# Editing a minibinder against a Colwelliaceae DGC domain protein

The target is a DGC domain protein from Colwelliaceae, possibly one domain of a longer chain. Its site spans two helices and nearby loops, mixing hydrophobic side chains with charged and polar ones.

Target sequence: MSNVHKLSKIISDEKNCKPIVYSCSGCSNLAQMAHNISLTLDGDGIAEMSCVAGVVGKIEPIMAMANSGRPIIAIDGCALGCTKACLDKSGIKTDHYFKISDLGFEKRDKWDDSLTENTVAMKSVYASLIEAGIGFTQ

The 85-residue starting minibinder: MSSRRRRRRERALRLLNRAMERRLRRDARRQARAMRAAGMPEEAAEMEREIDARFANFEDLSVEQQSAVFDNVAEVIDRNARKLQ

Backbone model:
């Protein structure tokens, strides 16, 4: 079992407890980082990535997942907080919220992200999930 | 924080750091391939040596020291990516 799979077991013990992650798909470097982290959480088996646009649009399978009782992770890029706002307006309570802009990065063009900033953001999100015990049995 | 919770957190952070090392080594390989394709093989080899040096004795480092290595390696990769612009 790889180190990634071992980590996913620590964060989530069962599939029905595995968090769902929503992120913004804006047009900035911060939005790209948020999306990249969500993809990585899904690929690592720590969370299942879903579509916030489908939540806003009330698409039945997406809403069924959003209302499943699984922990909800929301990741926003910029200070506008679009993902959180979309979930709130749709009646979906977030259990863990991370805003990339809180790390102090400048908002720049979508093509102007850096591995340095992505690495800091990734470490921060994962550490915050570990500290919160999201997906841990009790 | 209980002793049990502290040990679990430490284990989770160690696993995270091993996954991060793997990701950054993949990013380094991708960058090195891009540099060689752009006709910069000596620069690619120099970057690879620098990154290998920064990961030396990685498993002996504290979790905090390991986290700092990632920041340094990411900066090395970013610096080398800018050479292609």
């Amino acid at each position: 079992m790889s180190n990634v799979h071992k980590l996913s077991k620590i964060i989530s013990d069962e599939k029905n407890c595995k968090p769902i992650v929503y992120s913004c798909s804006g047009c900035s470097n911060l939005a790209q980082m948020a999306h990249n982290i969500s993809l990585t959480l899904d690929g690592d088996g720590i969370a299942e990535m879903s579509c916030v646009a489908g939540v806003v649009g009330k698409i039945e399978p997406i809403m069924a997942m959003a209302n499943s009782g699984r922990p909800i992770i929301a990741i926003d890029g910029c200070a506008l907080g679009c993902t959180k706002a979309c979930l709130d307006k749709s009646g979906i309570k977030t259990d863990h919220y991370f805003k990339i802009s809180d790390l102090g990065f400048e908002k720049r063009d979508k093509w102007d992200d850096s591995l340095t900033e992505n690495t800091v953001a990734m470490k921060s999100v994962y550490a915050s999930l570990i500290e919160a015990g999201i997906g841990f049995t009790q | 924080m209980s002793s049990r919770r502290r040990r679990r957190r430490e284990r989770a952070l160690r696993l995270l750091n091993r996954a991060m090392e793997r990701r950054l080594r993949r990013d380094a390989r991708r960058q090195a391939r891009a540099m060689r394709a752009a006709g910069m093989p000596e620069e690619a080899a120099e970057m690879e040596r620098e990154i290998d040096a920064r990961f030396a004795n990685f498993e002996d480092l504290s979790v905090e020291q390991q986290s700092a290595v990632f920041d340094n390696v990411a900066e090395v990769i970013d610096r080398n990516a800018r050479k292609l612009q």

All structures and binding outcomes here come from computation, not experiment.

Binder helix 1 lies along target Tyr126 and Ile130, with salt bridges from its Arg9 to target Glu131 and its Arg23 to target Asp44. On helix 3, Asp71 pairs with target Lys123, while Asp78 hydrogen-bonds to the backbone of target Leu115 and Thr116. Each variant edits the working design, the best binder so far, and is compared with it.

## Met20→Ile

This variant ranks far lower. In helix 1, methionine only grazes the target, whereas isoleucine rests against target Met122 and Lys123. However, the binder shifts: its Arg22 replaces Arg23 as the partner of target Asp44, and its Leu24 leaves target Leu115. The branched side chain may fit poorly among its present neighbours.

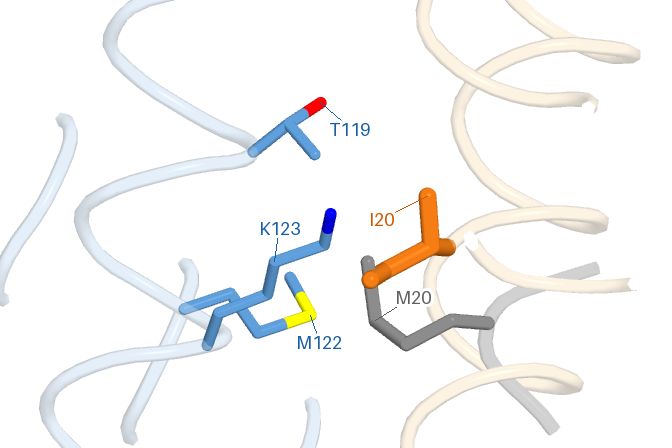
Met20→Ile, with the old side chain gray, the new one orange, and target Thr119, Met122 and Lys123 blue. Throughout, dashed lines are the polar contacts of just the one model drawn; a bond that most other predictions lack is treated as absent in the text.

## Arg18→His/Phe70→Leu/Ala74→Asn

Predicted binding is much weaker with these edits. Beforehand, Ala74 on helix 3 sits against target Leu115, Phe70 brushes the target, and Arg18 has no stable partner. The variant cannot be placed reliably on the target, so there are no new contacts to explain the result.

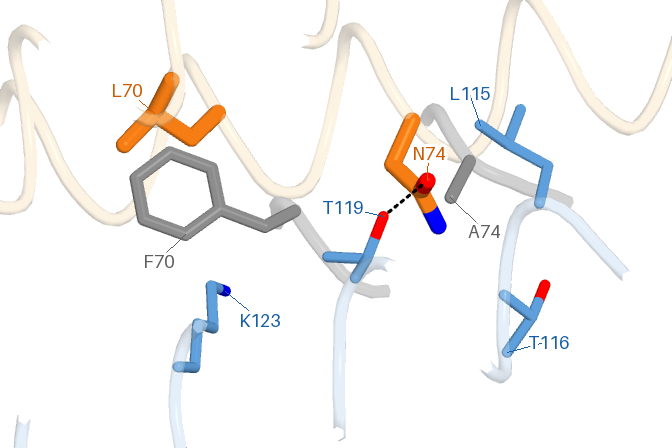
Ala74→Asn and Phe70→Leu beside target Leu115, Thr116, Thr119 and Lys123.

## Arg5→Met/Ala12→Gly/Leu15→Met

These helix 1 edits are expected to hurt badly. Met15 reaches target Phe136, but Met5 loses arginine's hydrogen bond to the backbone of target Glu131, and Gly12 lacks the methyl group that rested on target Ile130. Glycine also tends to destabilize helices, which may add to the cost.

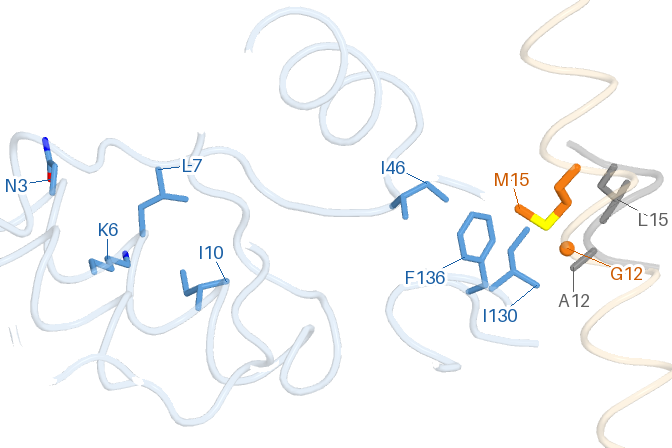
Leu15→Met and Ala12→Gly near target Ile46, Ile130 and Phe136.

## Arg8→Ala/Arg18→Met/Leu24→Asn

This combination ranks far below the working design. It replaces Leu24, which touches target Leu115, and Arg8, which skims the target's C-terminal tail, along with the unengaged Arg18. No dependable model of the complex emerges, leaving the cause open.

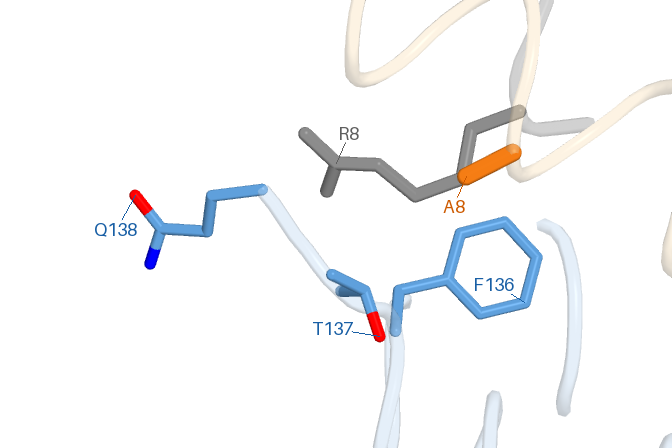
Arg8→Ala beside target Phe136, Thr137 and Gln138.

## Arg8→Phe/Arg9→Lys/Leu16→Asn/Ile77→Met

The modelled interaction gets weaker. Phe8 lies along the target's tail, Lys9 keeps the salt bridge to target Glu131, and Asn16 and Met77 retain their predecessors' partners. Yet binder Leu24 and Asp27 both leave target Leu115. That loss, or placing a polar amide against target Tyr126, may outweigh the added packing.

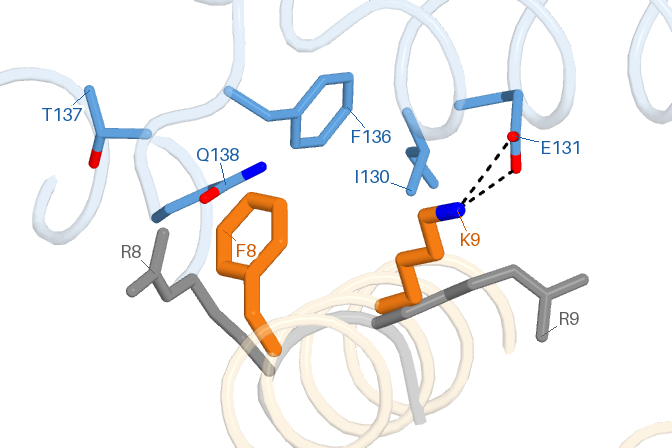
Arg8→Phe and Arg9→Lys with target Ile130, Glu131, Phe136 and Gln138.

## Leu13→Tyr

This single edit is expected to help. Leucine in helix 1 touches target Ile130; tyrosine keeps that contact, extends to target Ala127 and hydrogen-bonds to target Glu131, although binder Arg5 loses its bond to that residue's backbone. A ring tipped with a hydroxyl seems well suited to a hydrophobic patch with an acidic edge. This variant becomes the working design.

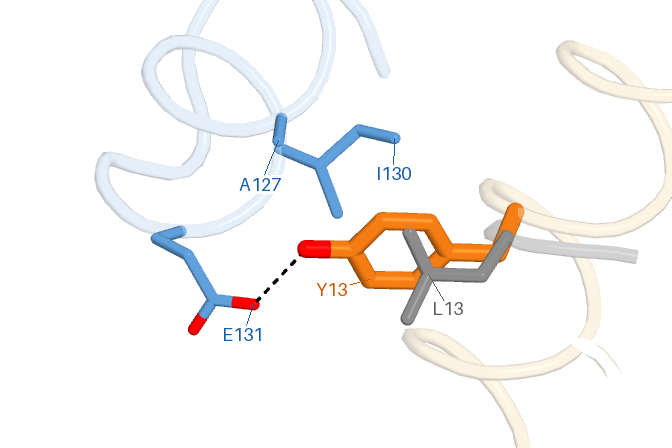
Leu13→Tyr beside target Ala127, Ile130 and Glu131.

## Ala12→Thr/Leu16→Arg/Leu24→Asp/Glu75→Lys

The result is expected to be a much weaker binder. Thr12 and Lys75 leave their positions' contacts unchanged. Arg16 hydrogen-bonds to the backbone of target Lys123 but brings a charge against target Tyr126 and Ile130, while Asp24 gives up leucine's contact with target Leu115. Trading interface leucines for charged residues is a plausible cause.

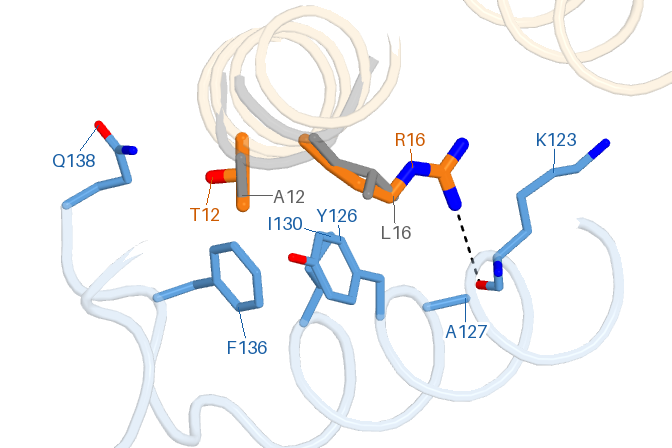
Ala12→Thr and Leu16→Arg near target Lys123, Tyr126, Ile130 and Phe136.

## Phe70→Asn

On its own, this helix 3 edit ranks lower. Phenylalanine lightly touches target Thr119 and Lys123, and asparagine grazes only the lysine. Elsewhere, binder Arg22 even gains a salt bridge to target Asp44, so the contacts do not readily explain the decline.

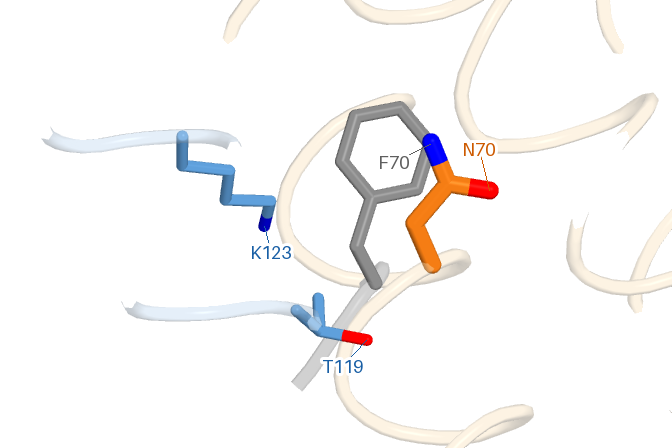
Phe70→Asn beside target Thr119 and Lys123.

## Arg11→Gln/Ala19→His/Asp78→Ile

Here the modelled interaction gets far weaker. His19 gains a hydrogen bond to target Asp44, and Gln11 loses only a glancing contact. Ile78 touches target Thr116 but cannot reproduce aspartate's hydrogen bonds, and binder Leu24 and Ala74 come away from target Leu115. Losing the polar anchor of helix 3 is a likely contributor, though it is not tested alone.

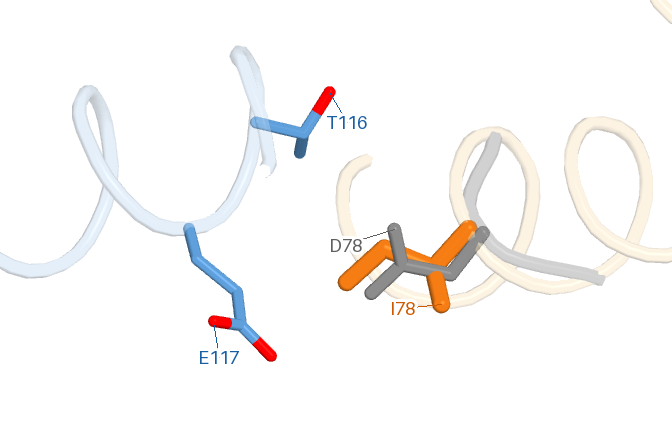
Asp78→Ile near target Thr116 and Glu117, with the old binder laid onto the new pose.

## Met20→Ile/Arg23→Phe/Arg26→Gln/Phe70→Asn

Predicted binding is stronger with this set. Phe23 gives up arginine's salt bridge to target Asp44 and settles among target Asn36, Leu115, Asn118 and Met122. One turn away on helix 1, Ile20 keeps methionine's contact with target Met122 and adds Thr119 and Lys123. Gln26 and Asn70 have no lasting partners.

Ile20 and Asn70 each ranked lower alone, so context appears to matter. Perhaps the ring and the isoleucine fit around target Met122 together, but no single edit can take the credit. All four join the working design.

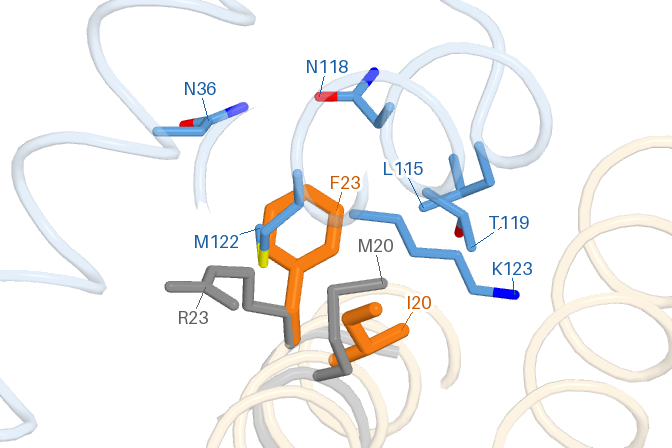
Arg23→Phe and Met20→Ile near target Asn36, Leu115, Asn118 and Met122, with the old binder laid onto the new pose.

## Tyr13→Thr/Phe23→Tyr/Ala74→Tyr

These edits are expected to hurt considerably. Tyr23 and Tyr74 form hydrogen bonds to target Asp113 and Thr116, respectively. However, the short Thr13 loses tyrosine's contacts with target Ala127, Ile130 and Glu131, and binder Arg9 loses its salt bridge. The new bonds apparently cannot compensate for loosening that end of helix 1.

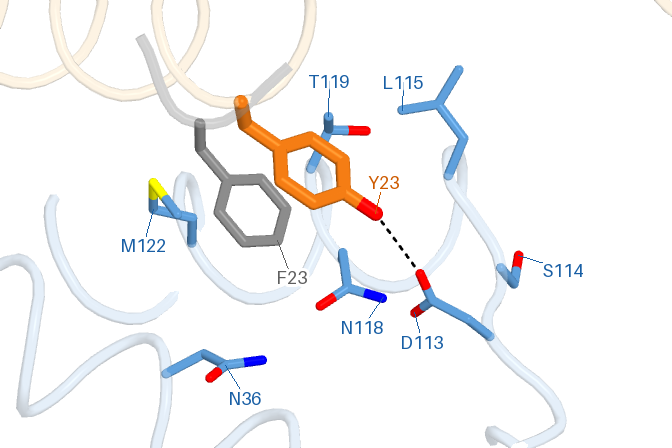
Phe23→Tyr among target Asp113, Leu115, Asn118, Thr119 and Met122.

## Arg9→Gln/Leu16→Glu/Ala74→Glu/Asp78→Thr

This variant is expected to be a weaker binder. Glu74 adds hydrogen bonds to target Thr116 and Thr119, but Thr78 loses those that aspartate made. Neither Gln9 nor binder Tyr13 now holds target Glu131, and Glu16 drops leucine's contact with target Met122. Losses at both ends of the interface probably outweigh the gain.

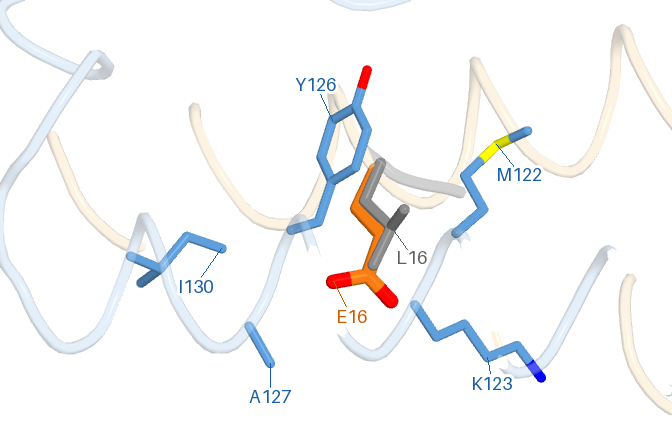
Leu16→Glu near target Met122, Lys123 and Tyr126.

## Arg8→Met/Arg22→His/Asp78→Thr

Together, these rank much lower. Met8 exchanges a hydrogen bond to the backbone of target Gln138 for packing against target Phe136 and Thr137. His22 loses the salt bridge to target Asp44, Thr78 disengages, and binder Tyr13 again loses its hydrogen bond. Removing several polar links at once may leave the helices poorly positioned.

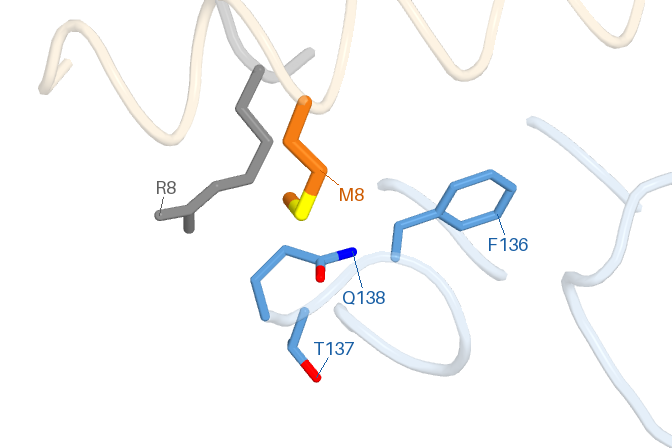
Arg8→Met beside target Phe136, Thr137 and Gln138.

## Leu16→Met/Phe23→His/Asp27→Ile

Predicted binding weakens. Ile27 touches target Leu115 just as aspartate did, while Met16 keeps target Lys123 and Tyr126 but loses Met122. Of phenylalanine's partners, His23 retains only target Met122, suggesting that a smaller, more polar ring fills this spot less well.

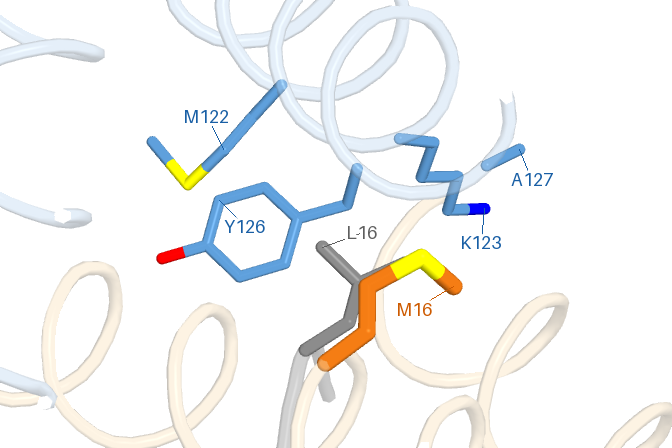
Leu16→Met beside target Met122, Lys123, Tyr126 and Ala127.

## Leu15→Arg

This edit leaves predicted binding about the same. Like leucine, arginine reaches from helix 1 to target Asp44 and Ile46, and it adds a salt bridge and a backbone hydrogen bond with that aspartate. The cost of shedding water, or binder Asp78's lost bond to target Ser114, may cancel the benefit. The working design keeps Leu15.

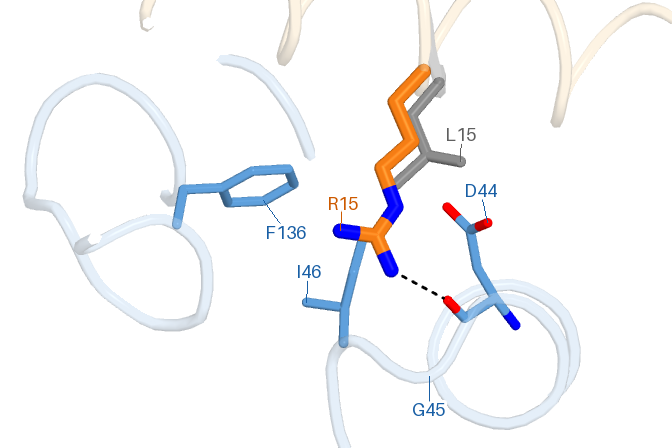
Leu15→Arg near target Asp44, Gly45, Ile46 and Phe136.

## Leu16→Ala/Ala19→Met/Leu24→Gln

The modelled interaction gets stronger. Where Ala19 hardly reached the target, Met19 extends to target Leu41, Asp44, Ile46, Tyr126 and Phe136. Ala16 gives up target Met122 and Lys123 but keeps Tyr126 and gains Phe136. Gln24 trades contact with target Leu115 for a hydrogen bond to target Thr119.

Shrinking position 16 may make room for the flexible methionine, a turn away, to enter a largely hydrophobic pocket, although the edits are only tested together. All three are carried forward.

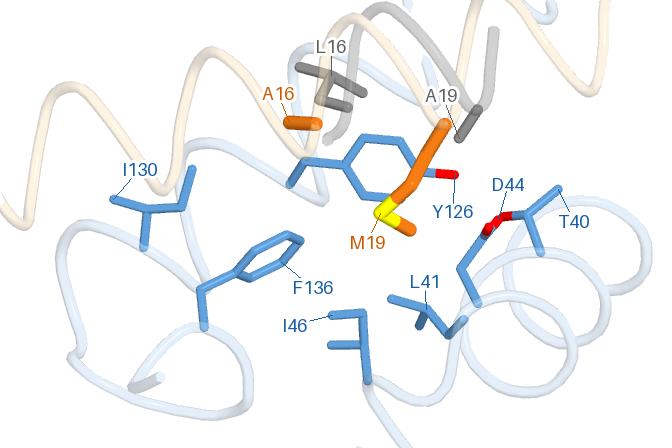
Ala19→Met and Leu16→Ala among target Leu41, Asp44, Ile46, Tyr126 and Phe136.

## The final design

The best design combines Leu13→Tyr/Leu16→Ala/Ala19→Met/Met20→Ile/Arg23→Phe/Leu24→Gln/Arg26→Gln/Phe70→Asn. It ranks far higher than the start, and its interface is predicted with confidence.

Final sequence: MSSRRRRRRERAYRLANRMIERFQRQDARRQARAMRAAGMPEEAAEMEREIDARFANFEDLSVEQQSAVNDNVAEVIDRNARKLQ

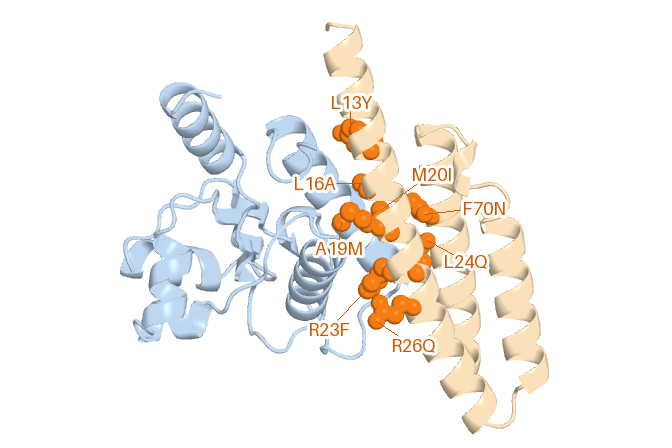
The final complex, with the target pale blue, the binder pale orange and side chains that differ from the start as orange spheres.

## What this target wants from a binder

The predictions favor a hydrophobic face on binder helix 1. Tyr13, the only gain isolated by a single edit, covers target Ala127 and Ile130 while bonding to Glu131. Two groupings are supported only in combination: a small Ala16 with a long Met19 near target Tyr126 and Phe136, and a branched Ile20 with an aromatic Phe23 around target Met122.

Around that face, the models favor matched polar partners: binder Arg9 and Arg22 for target Glu131 and Asp44, binder Gln24 for target Thr119, and binder Ser67 and Asp71 for target Lys123. On helix 3, Ala74 and Ile77 cover target Leu115 while Asp78 holds the adjoining backbone.

The predictions argue against replacing binder Asp78 or enlarging Ala74, and against glycine at 12, threonine at 13, polar residues at 16, or histidine or tyrosine at 23, though each warning comes from variants with several edits. Extra hydrogen bonds and salt bridges do not reliably improve the ranking. The favored designs broaden hydrophobic packing while keeping the polar anchors at both ends.